The target was a Post-SET domain-containing protein from Actinomycetota, or possibly one domain of it. The binder was an antibody Fv, with each chain numbered sequentially.

Target sequence: MSERERRIGLNEAVFREVNEHVESLSQGTDALSIVCECGELSCTERLFVSPAKYEAVRAHAALFLVAPGHVAADVEDVVERSDGFEIVRKHEGEAQQIAEETDPRR

Starting heavy and light chains: VH: EVQLVQSGAEVKKPGESLKISCKGSGYTFTSPFIGWVRQMPGKGLEWMGVIHLRASLTRYSPSFQGQVTISADKSISTAYLQWSSLKASDTAMYYCARRYYSEGQPPGPFGGSVWGKGTTVTVSS VL: QSVLTQPPSASGTPGQRVTISCSGSSSNIGSGDVYWYQQLPGTAPKLFIYRNDERPSGVPDRFSGSKSGTSASLAISGLRSEDEADYYCAAVDDSLDGWVFGTGTKVTVL

This is the structural model for those sequences.
Amino acid sequence: MSERERRIGLNEAVFREVNEHVESLSQGTDALSIVCECGELSCTERLFVSPAKYEAVRAHAALFLVAPGHVAADVEDVVERSDGFEIVRKHEGEAQQIAEETDPRR
Amino acid sequence: EVQLVQSGAEVKKPGESLKISCKGSGYTFTSPFIGWVRQMPGKGLEWMGVIHLRASLTRYSPSFQGQVTISADKSISTAYLQWSSLKASDTAMYYCARRYYSEGQPPGPFGGSVWGKGTTVTVSS
Amino acid sequence: QSVLTQPPSASGTPGQRVTISCSGSSSNIGSGDVYWYQQLPGTAPKLFIYRNDERPSGVPDRFSGSKSGTSASLAISGLRSEDEADYYCAAVDDSLDGWVFGTGTKVTVL
Repeated sequence: MSERERRIGLNEAVFREVNEHVESLSQGTDALSIVCECGELSCTERLFVSPAKYEAVRAHAALFLVAPGHVAADVEDVVERSDGFEIVRKHEGEAQQIAEETDPRR
Repeated sequence: EVQLVQSGAEVKKPGESLKISCKGSGYTFTSPFIGWVRQMPGKGLEWMGVIHLRASLTRYSPSFQGQVTISADKSISTAYLQWSSLKASDTAMYYCARRYYSEGQPPGPFGGSVWGKGTTVTVSS
Repeated sequence: QSVLTQPPSASGTPGQRVTISCSGSSSNIGSGDVYWYQQLPGTAPKLFIYRNDERPSGVPDRFSGSKSGTSASLAISGLRSEDEADYYCAAVDDSLDGWVFGTGTKVTVL
């Protein structure tokens, strides 16, 4: 369990770092074209998310944006479903701690 | 200007320990991920692993798991690659690499777009 | 134990088009994106193609990438003497849960 939590947590942190860079370069008013932040390193799904929604997610270290159905249900829960993406929250414990330790906003 | 500064060349004997360093410098925001790549003389590139500098969270290539230690000191933005007992087969060039965020999309999850100049390690009797 | 296989060499004369193949599997190229690196003699590698076919700023548009199924290709059109280098494909591999480089291709300009 803890090995899987660390593996998935690192993978999600990688994609979150990519998205922070994408957002920092964006001047658009409609939607950001970001990558799915799921636990699969090979994932190539793109998400279209408003800047306001993106910022709301990034305000909480334990929240991630994933493509529909890309939740890793043993380490996180879906807390919002939207057209074209889902918001997931890391379970309390090690999964949450990894998300906090890798938070690009800290 | 983002740079990765690697420690100097090393000449060692089998059985000796070694720790080489890769220090990030520059004024811009950079990815916290530092990767290590081996290139044996006349051979191709081999990904060894990666570390998240702030969390010290590592991922090793299976070929290098247990063979080397990747570590970090976030207070000086430095990653390390360490052997407890060198072998002649460890003779190689060792690069560190980092994702760079100033223009365009970064490379893949553990790929690098900013590379150090490399550290030559020679292990011989 | 490279999971990405490239021809060891390729060559052409100035102005020609050279292609370099990269053969993988469903656990890498078949499931994710491909990246290409150029390594000039005596220097560190440089990213030339990311996400299959995109170029970083400063990379000439005569370099192009593509993928199909479990294989990828780098094409160099209008070959120049400065293109003489080693070229590596790279990708995530799901089985290794990490990054992998291809075996490398030495491009020679005749």

The site centred on a helical face running from R6 to H21, flanked by a loop around L41 and a stretch from I98 to R106. Antibody residues are marked heavy or light, and all others belong to the target. All structures and effects on binding were computed by a structure prediction model, not measured. The starting design was the first baseline, and each mutant was made from and compared with the best design so far.

Heavy F33→Y/R59→L/Y101→R was predicted to diminish binding sharply. In CDR-H1, tyrosine at heavy 33 added hydrogen bonds to the backbone of L10 and V14. In CDR-H2, however, leucine at heavy 59 kept only the packing on L10, lacking the polar tip that had bonded to N11 and the R7 backbone. In CDR-H3, arginine at heavy 101 gave up the tyrosine's hold on E17 and H21. These losses probably outweighed the new bonds.

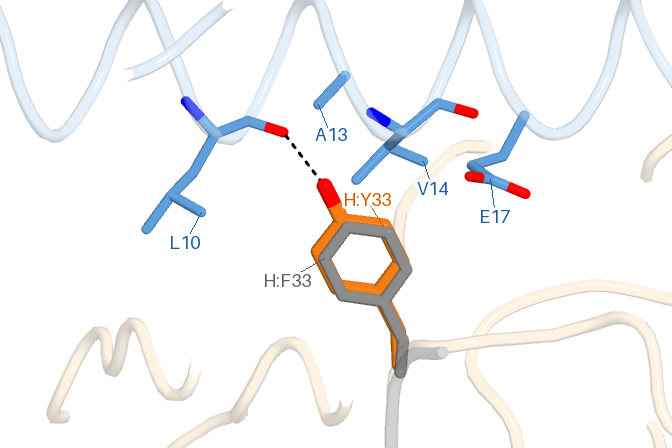
Heavy F33→Y beside L10, A13, V14 and E17, with the old side chain gray, the new one orange and target residues blue. Throughout, dashed lines are the polar contacts of just the one model drawn; the text goes by what most predictions agree on, which may be fewer bonds.

Heavy P32→K/H52→N/R54→Y was expected to hurt badly, and the model could not place the antibody with confidence. Heavy P32 had rested on E17 and heavy H52 on T102, while heavy R54 had formed a salt bridge with E17 and a hydrogen bond to the D103 backbone. Removing a positive charge from between acidic residues may have contributed.

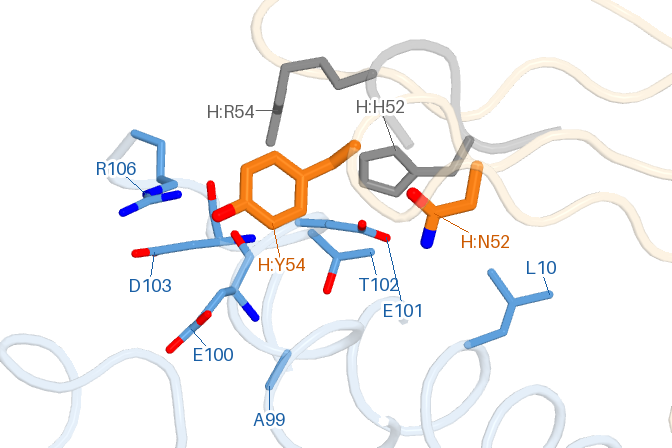
Heavy R54→Y and H52→N laid onto the baseline pose, near E101, T102 and D103.

For heavy S31→N/R59→P with light S31→G, predicted binding fell steeply and no reliable complex emerged. Neither serine had made much contact, so suspicion fell on heavy 59. Proline could not reproduce the arginine's hydrogen bonds to R7 and N11, and might also have distorted the local backbone.

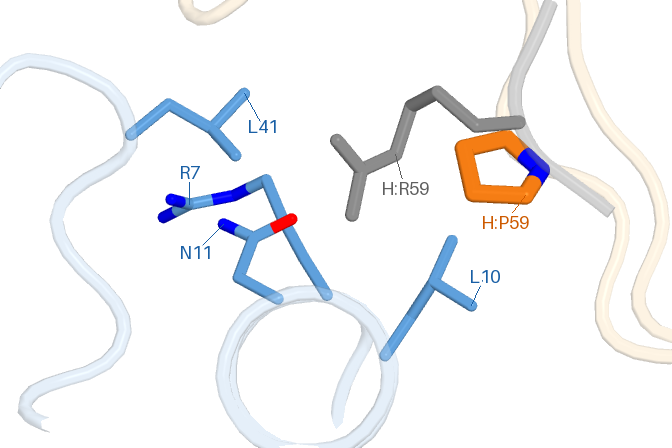
Heavy R59→P near R7, L10, N11 and L41.

Heavy F29→S/L57→I/P106→L was predicted to boost binding, and it became the baseline. Isoleucine at heavy 57 stayed on L10 and exchanged R6 for the hydrophobic I98. In CDR-H3, leucine at heavy 106 packed against V22, where proline had only grazed V18. Heavy 29 made no lasting contact with either side chain. Better nonpolar packing plausibly explained the gain, which came despite the loss of the salt bridge between heavy R54 and E17.

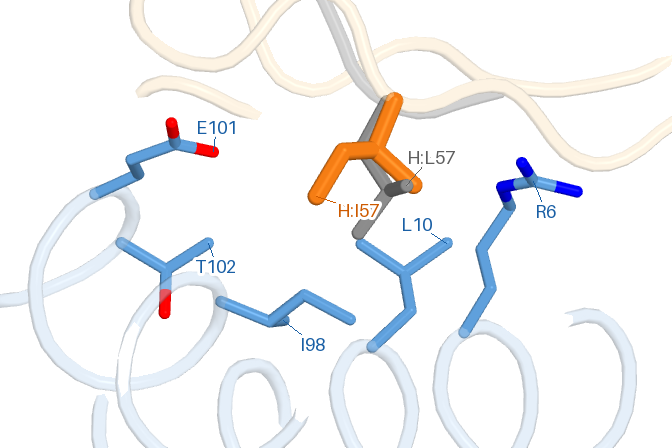
Heavy L57→I among R6, L10, I98, E101 and T102.

Heavy F33→I/Y101→H with light D33→S was expected to do substantial harm, leaving the binding mode unresolved. Heavy F33 had covered L10, A13, V14 and E17, and heavy Y101 had lain against E17 and H21, whereas light D33 had only brushed T44. The smaller heavy-chain replacements probably covered the helix less well.

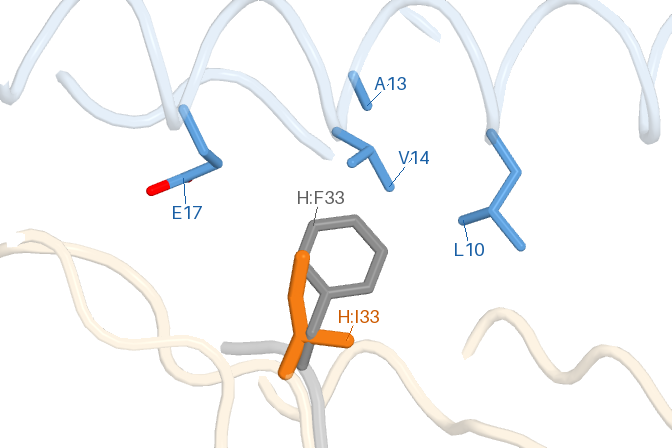
Heavy F33→I laid onto the baseline pose, beside L10, A13, V14 and E17.

Heavy I57→M/T58→V/S102→H was predicted to diminish binding. Methionine reached R6 as well as L10 and I98, and heavy R54 gained a bond to the T102 backbone. Against this, valine lost the threonine's faint contact with L10, and heavy 102 lost its backbone hydrogen bond to H21. That bond may have mattered more than the extra packing.

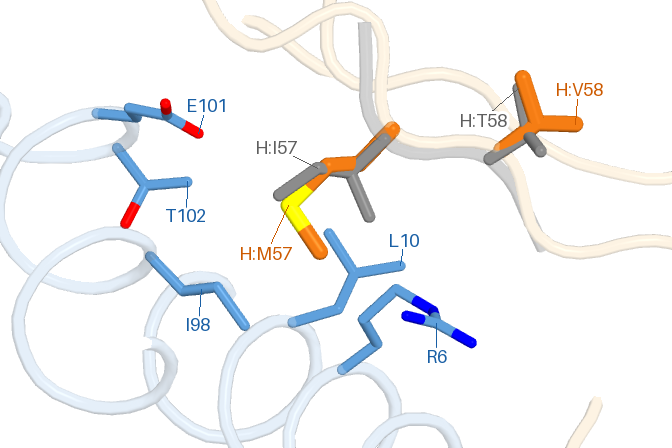
Heavy I57→M and T58→V near R6, L10 and I98.

Heavy P32→L/A55→L with light D33→S brought a large predicted drop in binding, with no dependable docking. Heavy P32 and heavy A55 had fitted against E17 and E101, respectively. Leucine at either place would have pressed greasy bulk toward a glutamate, a likely mismatch, although the light-chain substitution could not be excluded as a cause.

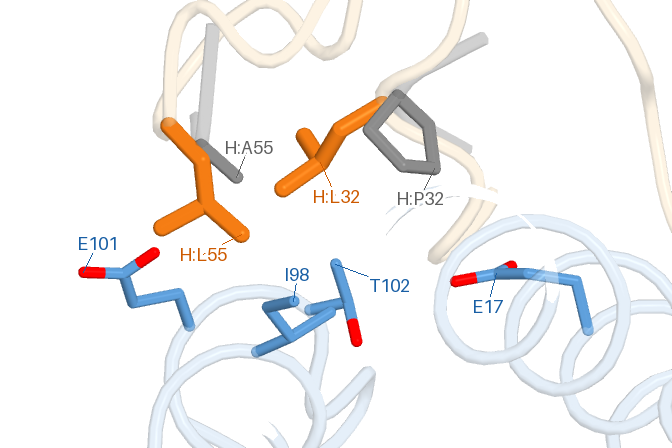
Heavy A55→L and P32→L laid onto the baseline pose, near E17 and E101.

Heavy Y101→F/L106→M with light V92→F was expected to hurt severely, and the complex became uncertain. Heavy 101 kept a ring but lost its hydroxyl near E17 and H21, and heavy 106 received a more flexible side chain beside V22. In CDR-L3, a large ring replaced the valine packed on L41 and S42. Crowding there was one possible cause.

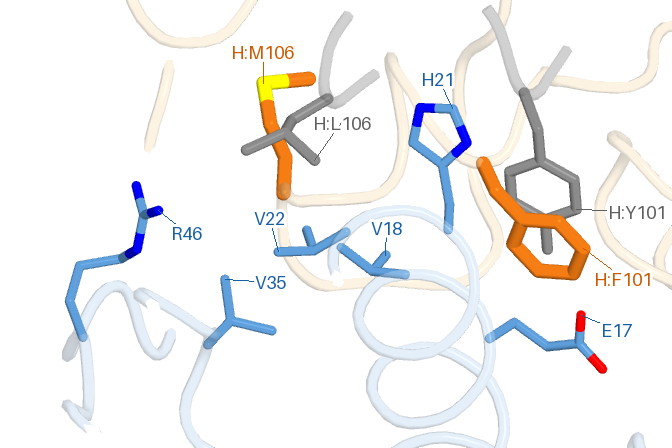
Heavy Y101→F and L106→M laid onto the baseline pose, near E17, V18, H21 and V22.

With heavy F33→H/A55→G and light V92→A, binding was predicted to diminish greatly, and the model settled on no trustworthy arrangement. Histidine brought polarity to the nonpolar patch of L10, A13 and V14, glycine removed the methyl group lying on E101, and alanine offered less surface to L41. Since both larger and smaller replacements of heavy A55 and light V92 had appeared in poor mutants, fit may have mattered more than bulk.

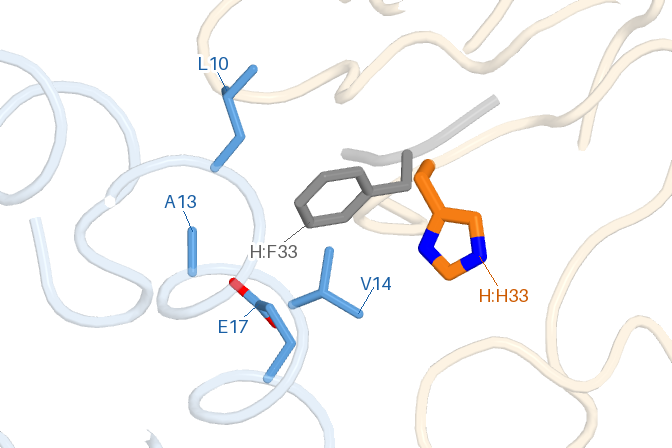
Heavy F33→H beside L10, A13, V14 and E17.

Heavy R54→N/G104→R/F110→W was expected to hurt considerably. The shorter asparagine lost the arginine's bond to the D103 backbone, and the new arginine at heavy 104 found no partner, where glycine had skimmed L25. Tryptophan still packed on V14 and L41, and heavy Y101 gained a backbone bond to H21. The clearest loss was therefore at heavy 54, though it was not tested alone.

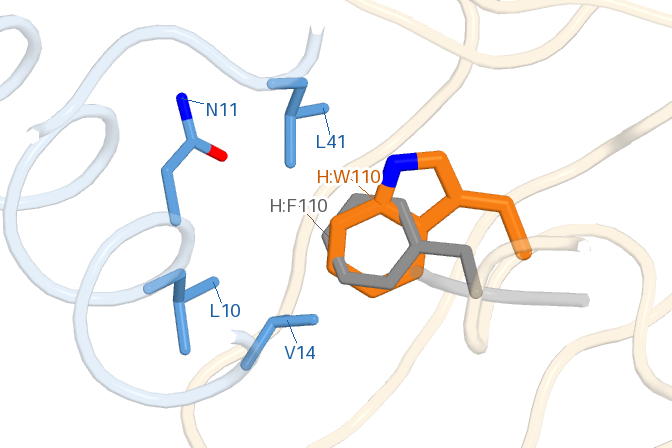
Heavy F110→W near L10, N11, V14 and L41.

Heavy S31→K/P109→E with light G98→F was predicted to weaken binding markedly. Heavy P109 had packed on F15 and L41, but glutamate merely grazed V14, perhaps because its charge was unwelcome on this hydrophobic surface. The new lysine and phenylalanine remained only marginally in touch with E17 and L41, respectively. Light W99 gained packing on L41, while heavy R59 lost its hydrogen bonds to R7 and N11.

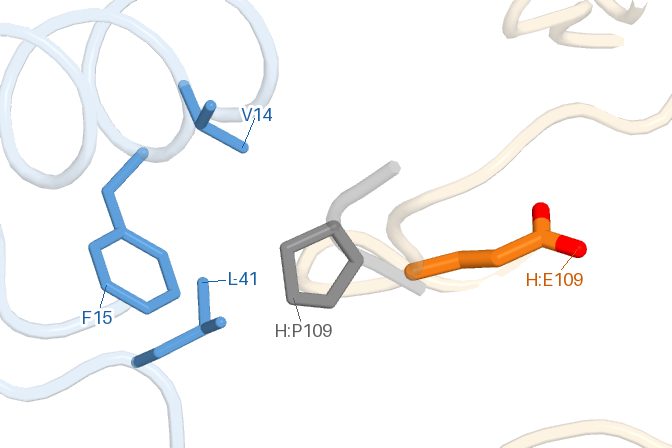
Heavy P109→E beside V14, F15 and L41.

Heavy R99→F/E103→G/Q105→P carried a large expected penalty and yielded no convincing complex. Heavy E103 had packed on L25, but heavy R99 had only skirted V14, E17 and V18, and heavy Q105 had hardly met H21. Such sparse contacts did not explain the result. Introducing both glycine and proline may have reshaped CDR-H3.

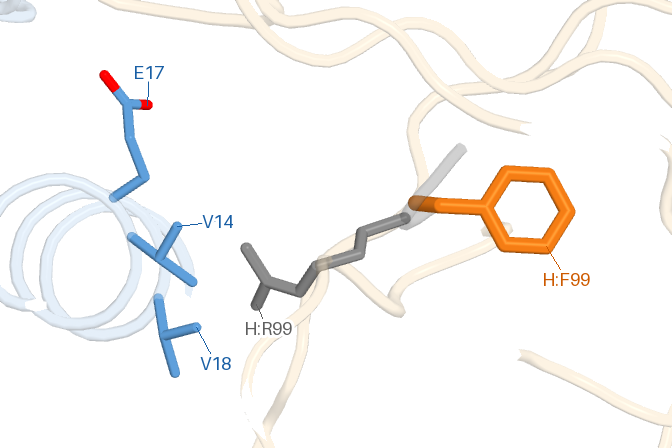
Heavy R99→F near V14, E17 and V18.

Heavy Q105→H/F110→I with light G32→L was predicted to diminish binding drastically, and the antibody's position became doubtful. The ring of heavy F110 had spanned V14 and L41, a gap that isoleucine might have filled poorly. Leucine also added bulk to CDR-L1, where glycine had lain close to S42 and T44. Heavy 105 had little contact to lose.

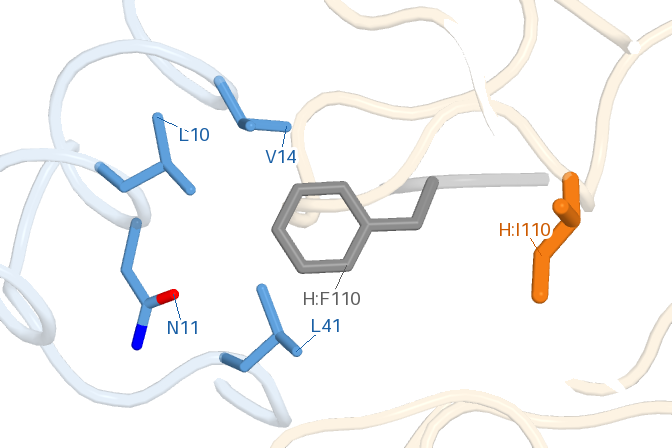
Heavy F110→I laid onto the baseline pose, near L10, N11, V14 and L41.

Heavy P32→A/R54→F/Y101→R was expected to hurt greatly, and the antibody shifted on the target. Heavy 32 left E17, heavy 101 left E17 and H21, and heavy 54 traded its bond to D103 for packing on H21. Heavy R59 also came off R7, and heavy L106 off V22. As before, arginine at heavy 101 found no stable partner, despite a charge that might have suited E17.

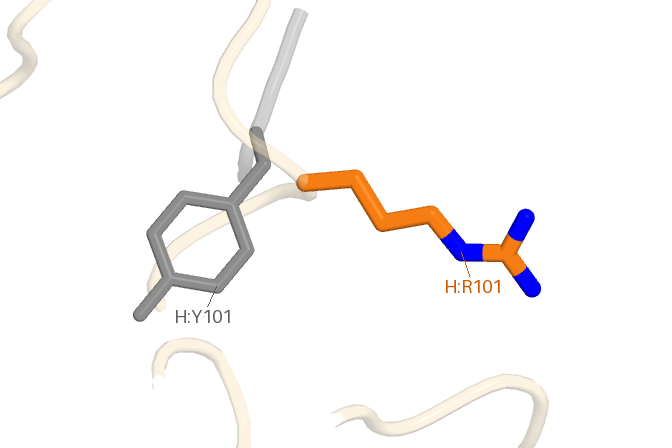
Heavy Y101→R with the baseline antibody laid onto the new pose, and no target residue close enough to draw.

Heavy P32→S/T58→A with light D94→K was expected to help, and it replaced the baseline. Where proline had simply packed on E17, serine hydrogen-bonded to it through both side chain and backbone. Proline has no backbone NH to donate, and the lysine, leucine and alanine tried earlier had no hydroxyl. In CDR-L3, lysine gave up the aspartate's bond to S42 but packed on E40, putting a positive charge beside an acidic residue. Alanine at heavy 58 scarcely touched R6 and L10. The better polar matches probably outweighed the lost contacts of heavy R59 with the R7 backbone and heavy F110 with L41.

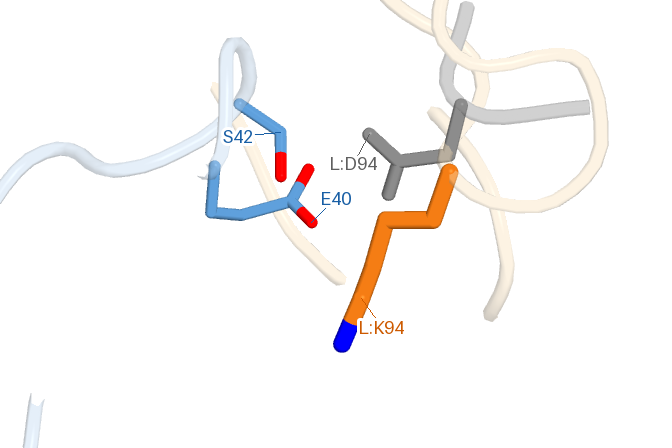
Light D94→K beside E40 and S42.

Heavy P109→S with light S31→R/G32→L was predicted to diminish binding. Heavy 109 no longer had a stable contact to lose, and light 31 stayed at the fringe of S42. Leucine at light 32 packed on L41 and S42, and light K94 formed a salt bridge with E40, but heavy F33 left A13 and light D33 left T44. The added bulk may have disturbed the neighbouring fit.

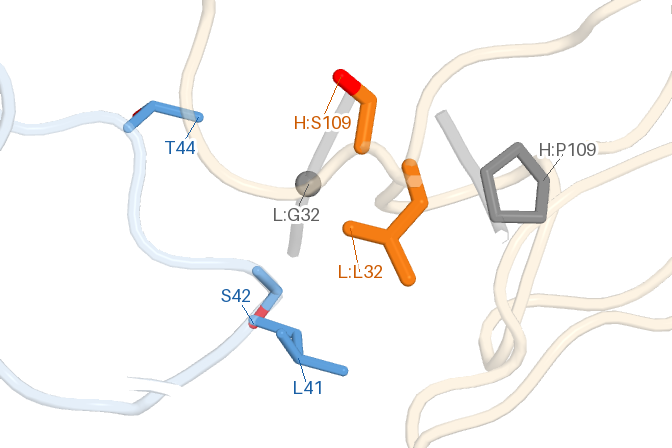
Light G32→L and heavy P109→S near L41, S42 and T44.

Heavy G104→Q/P109→S with light S31→R was expected to leave binding essentially unchanged, so the baseline stood. Glutamine made no lasting contact, serine brushed L41, and arginine skimmed E40, S42 and T44. Light K94 exchanged its packing on E40 for a salt bridge. Because this mutant shared heavy P109→S and light S31→R with the preceding one, light G32→L was the likeliest source of that mutant's decline.

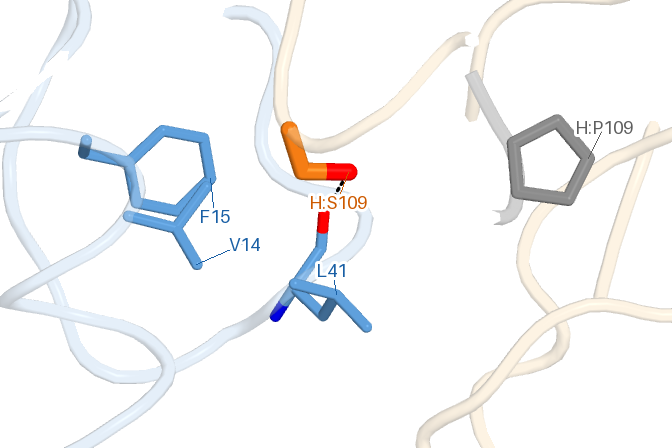
Heavy P109→S with the baseline antibody laid onto the new pose, near V14, F15 and L41.

The best design thus combined heavy F29→S/P32→S/L57→I/T58→A/P106→L with light D94→K. It was predicted to bind better than the starting design, through a confidently modelled interface.

Final heavy and light chains: VH: EVQLVQSGAEVKKPGESLKISCKGSGYTSTSSFIGWVRQMPGKGLEWMGVIHLRASIARYSPSFQGQVTISADKSISTAYLQWSSLKASDTAMYYCARRYYSEGQLPGPFGGSVWGKGTTVTVSS VL: QSVLTQPPSASGTPGQRVTISCSGSSSNIGSGDVYWYQQLPGTAPKLFIYRNDERPSGVPDRFSGSKSGTSASLAISGLRSEDEADYYCAAVDKSLDGWVFGTGTKVTVL

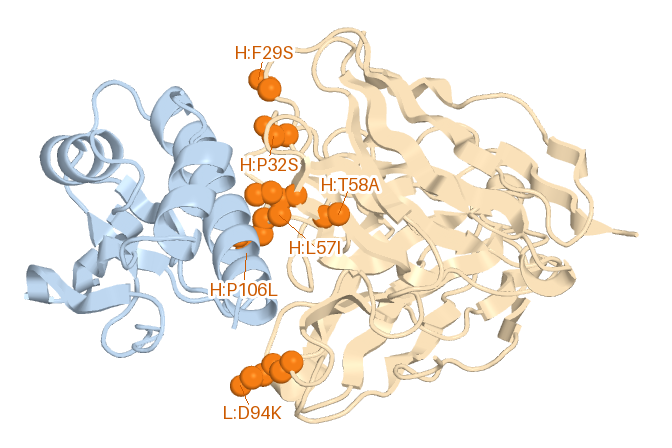
The final complex, with the target pale blue, the antibody pale orange and the substituted side chains as orange spheres.

Because substitutions came in groups, the preferences at single positions remained inferences. The predictions favored nonpolar cover for the helix, with phenylalanine at heavy 33 on A13 and V14 and isoleucine at heavy 57 between L10 and I98. Around E17 they favored polar partners: hydrogen bonds from heavy S31, S32 and Y101, and a salt bridge from heavy R99. The ring of heavy Y101 also covered V18 and H21. At the edges, they favored arginine at heavy 54 for the D103 backbone and at heavy 59 for R7 and L10, aspartate at light 97 for R7 and N11, and lysine at light 94 beside E40.

The predictions disfavored mutants that replaced heavy F33, R54, R59, Y101 or F110, resized heavy A55 against E101 or light V92 against L41, placed a negative charge at heavy 109, or put leucine at light 32. Overall, they favored close-fitting hydrophobic side chains on the nonpolar patches and hydrogen-bond donors or positive charges at E17 and E40.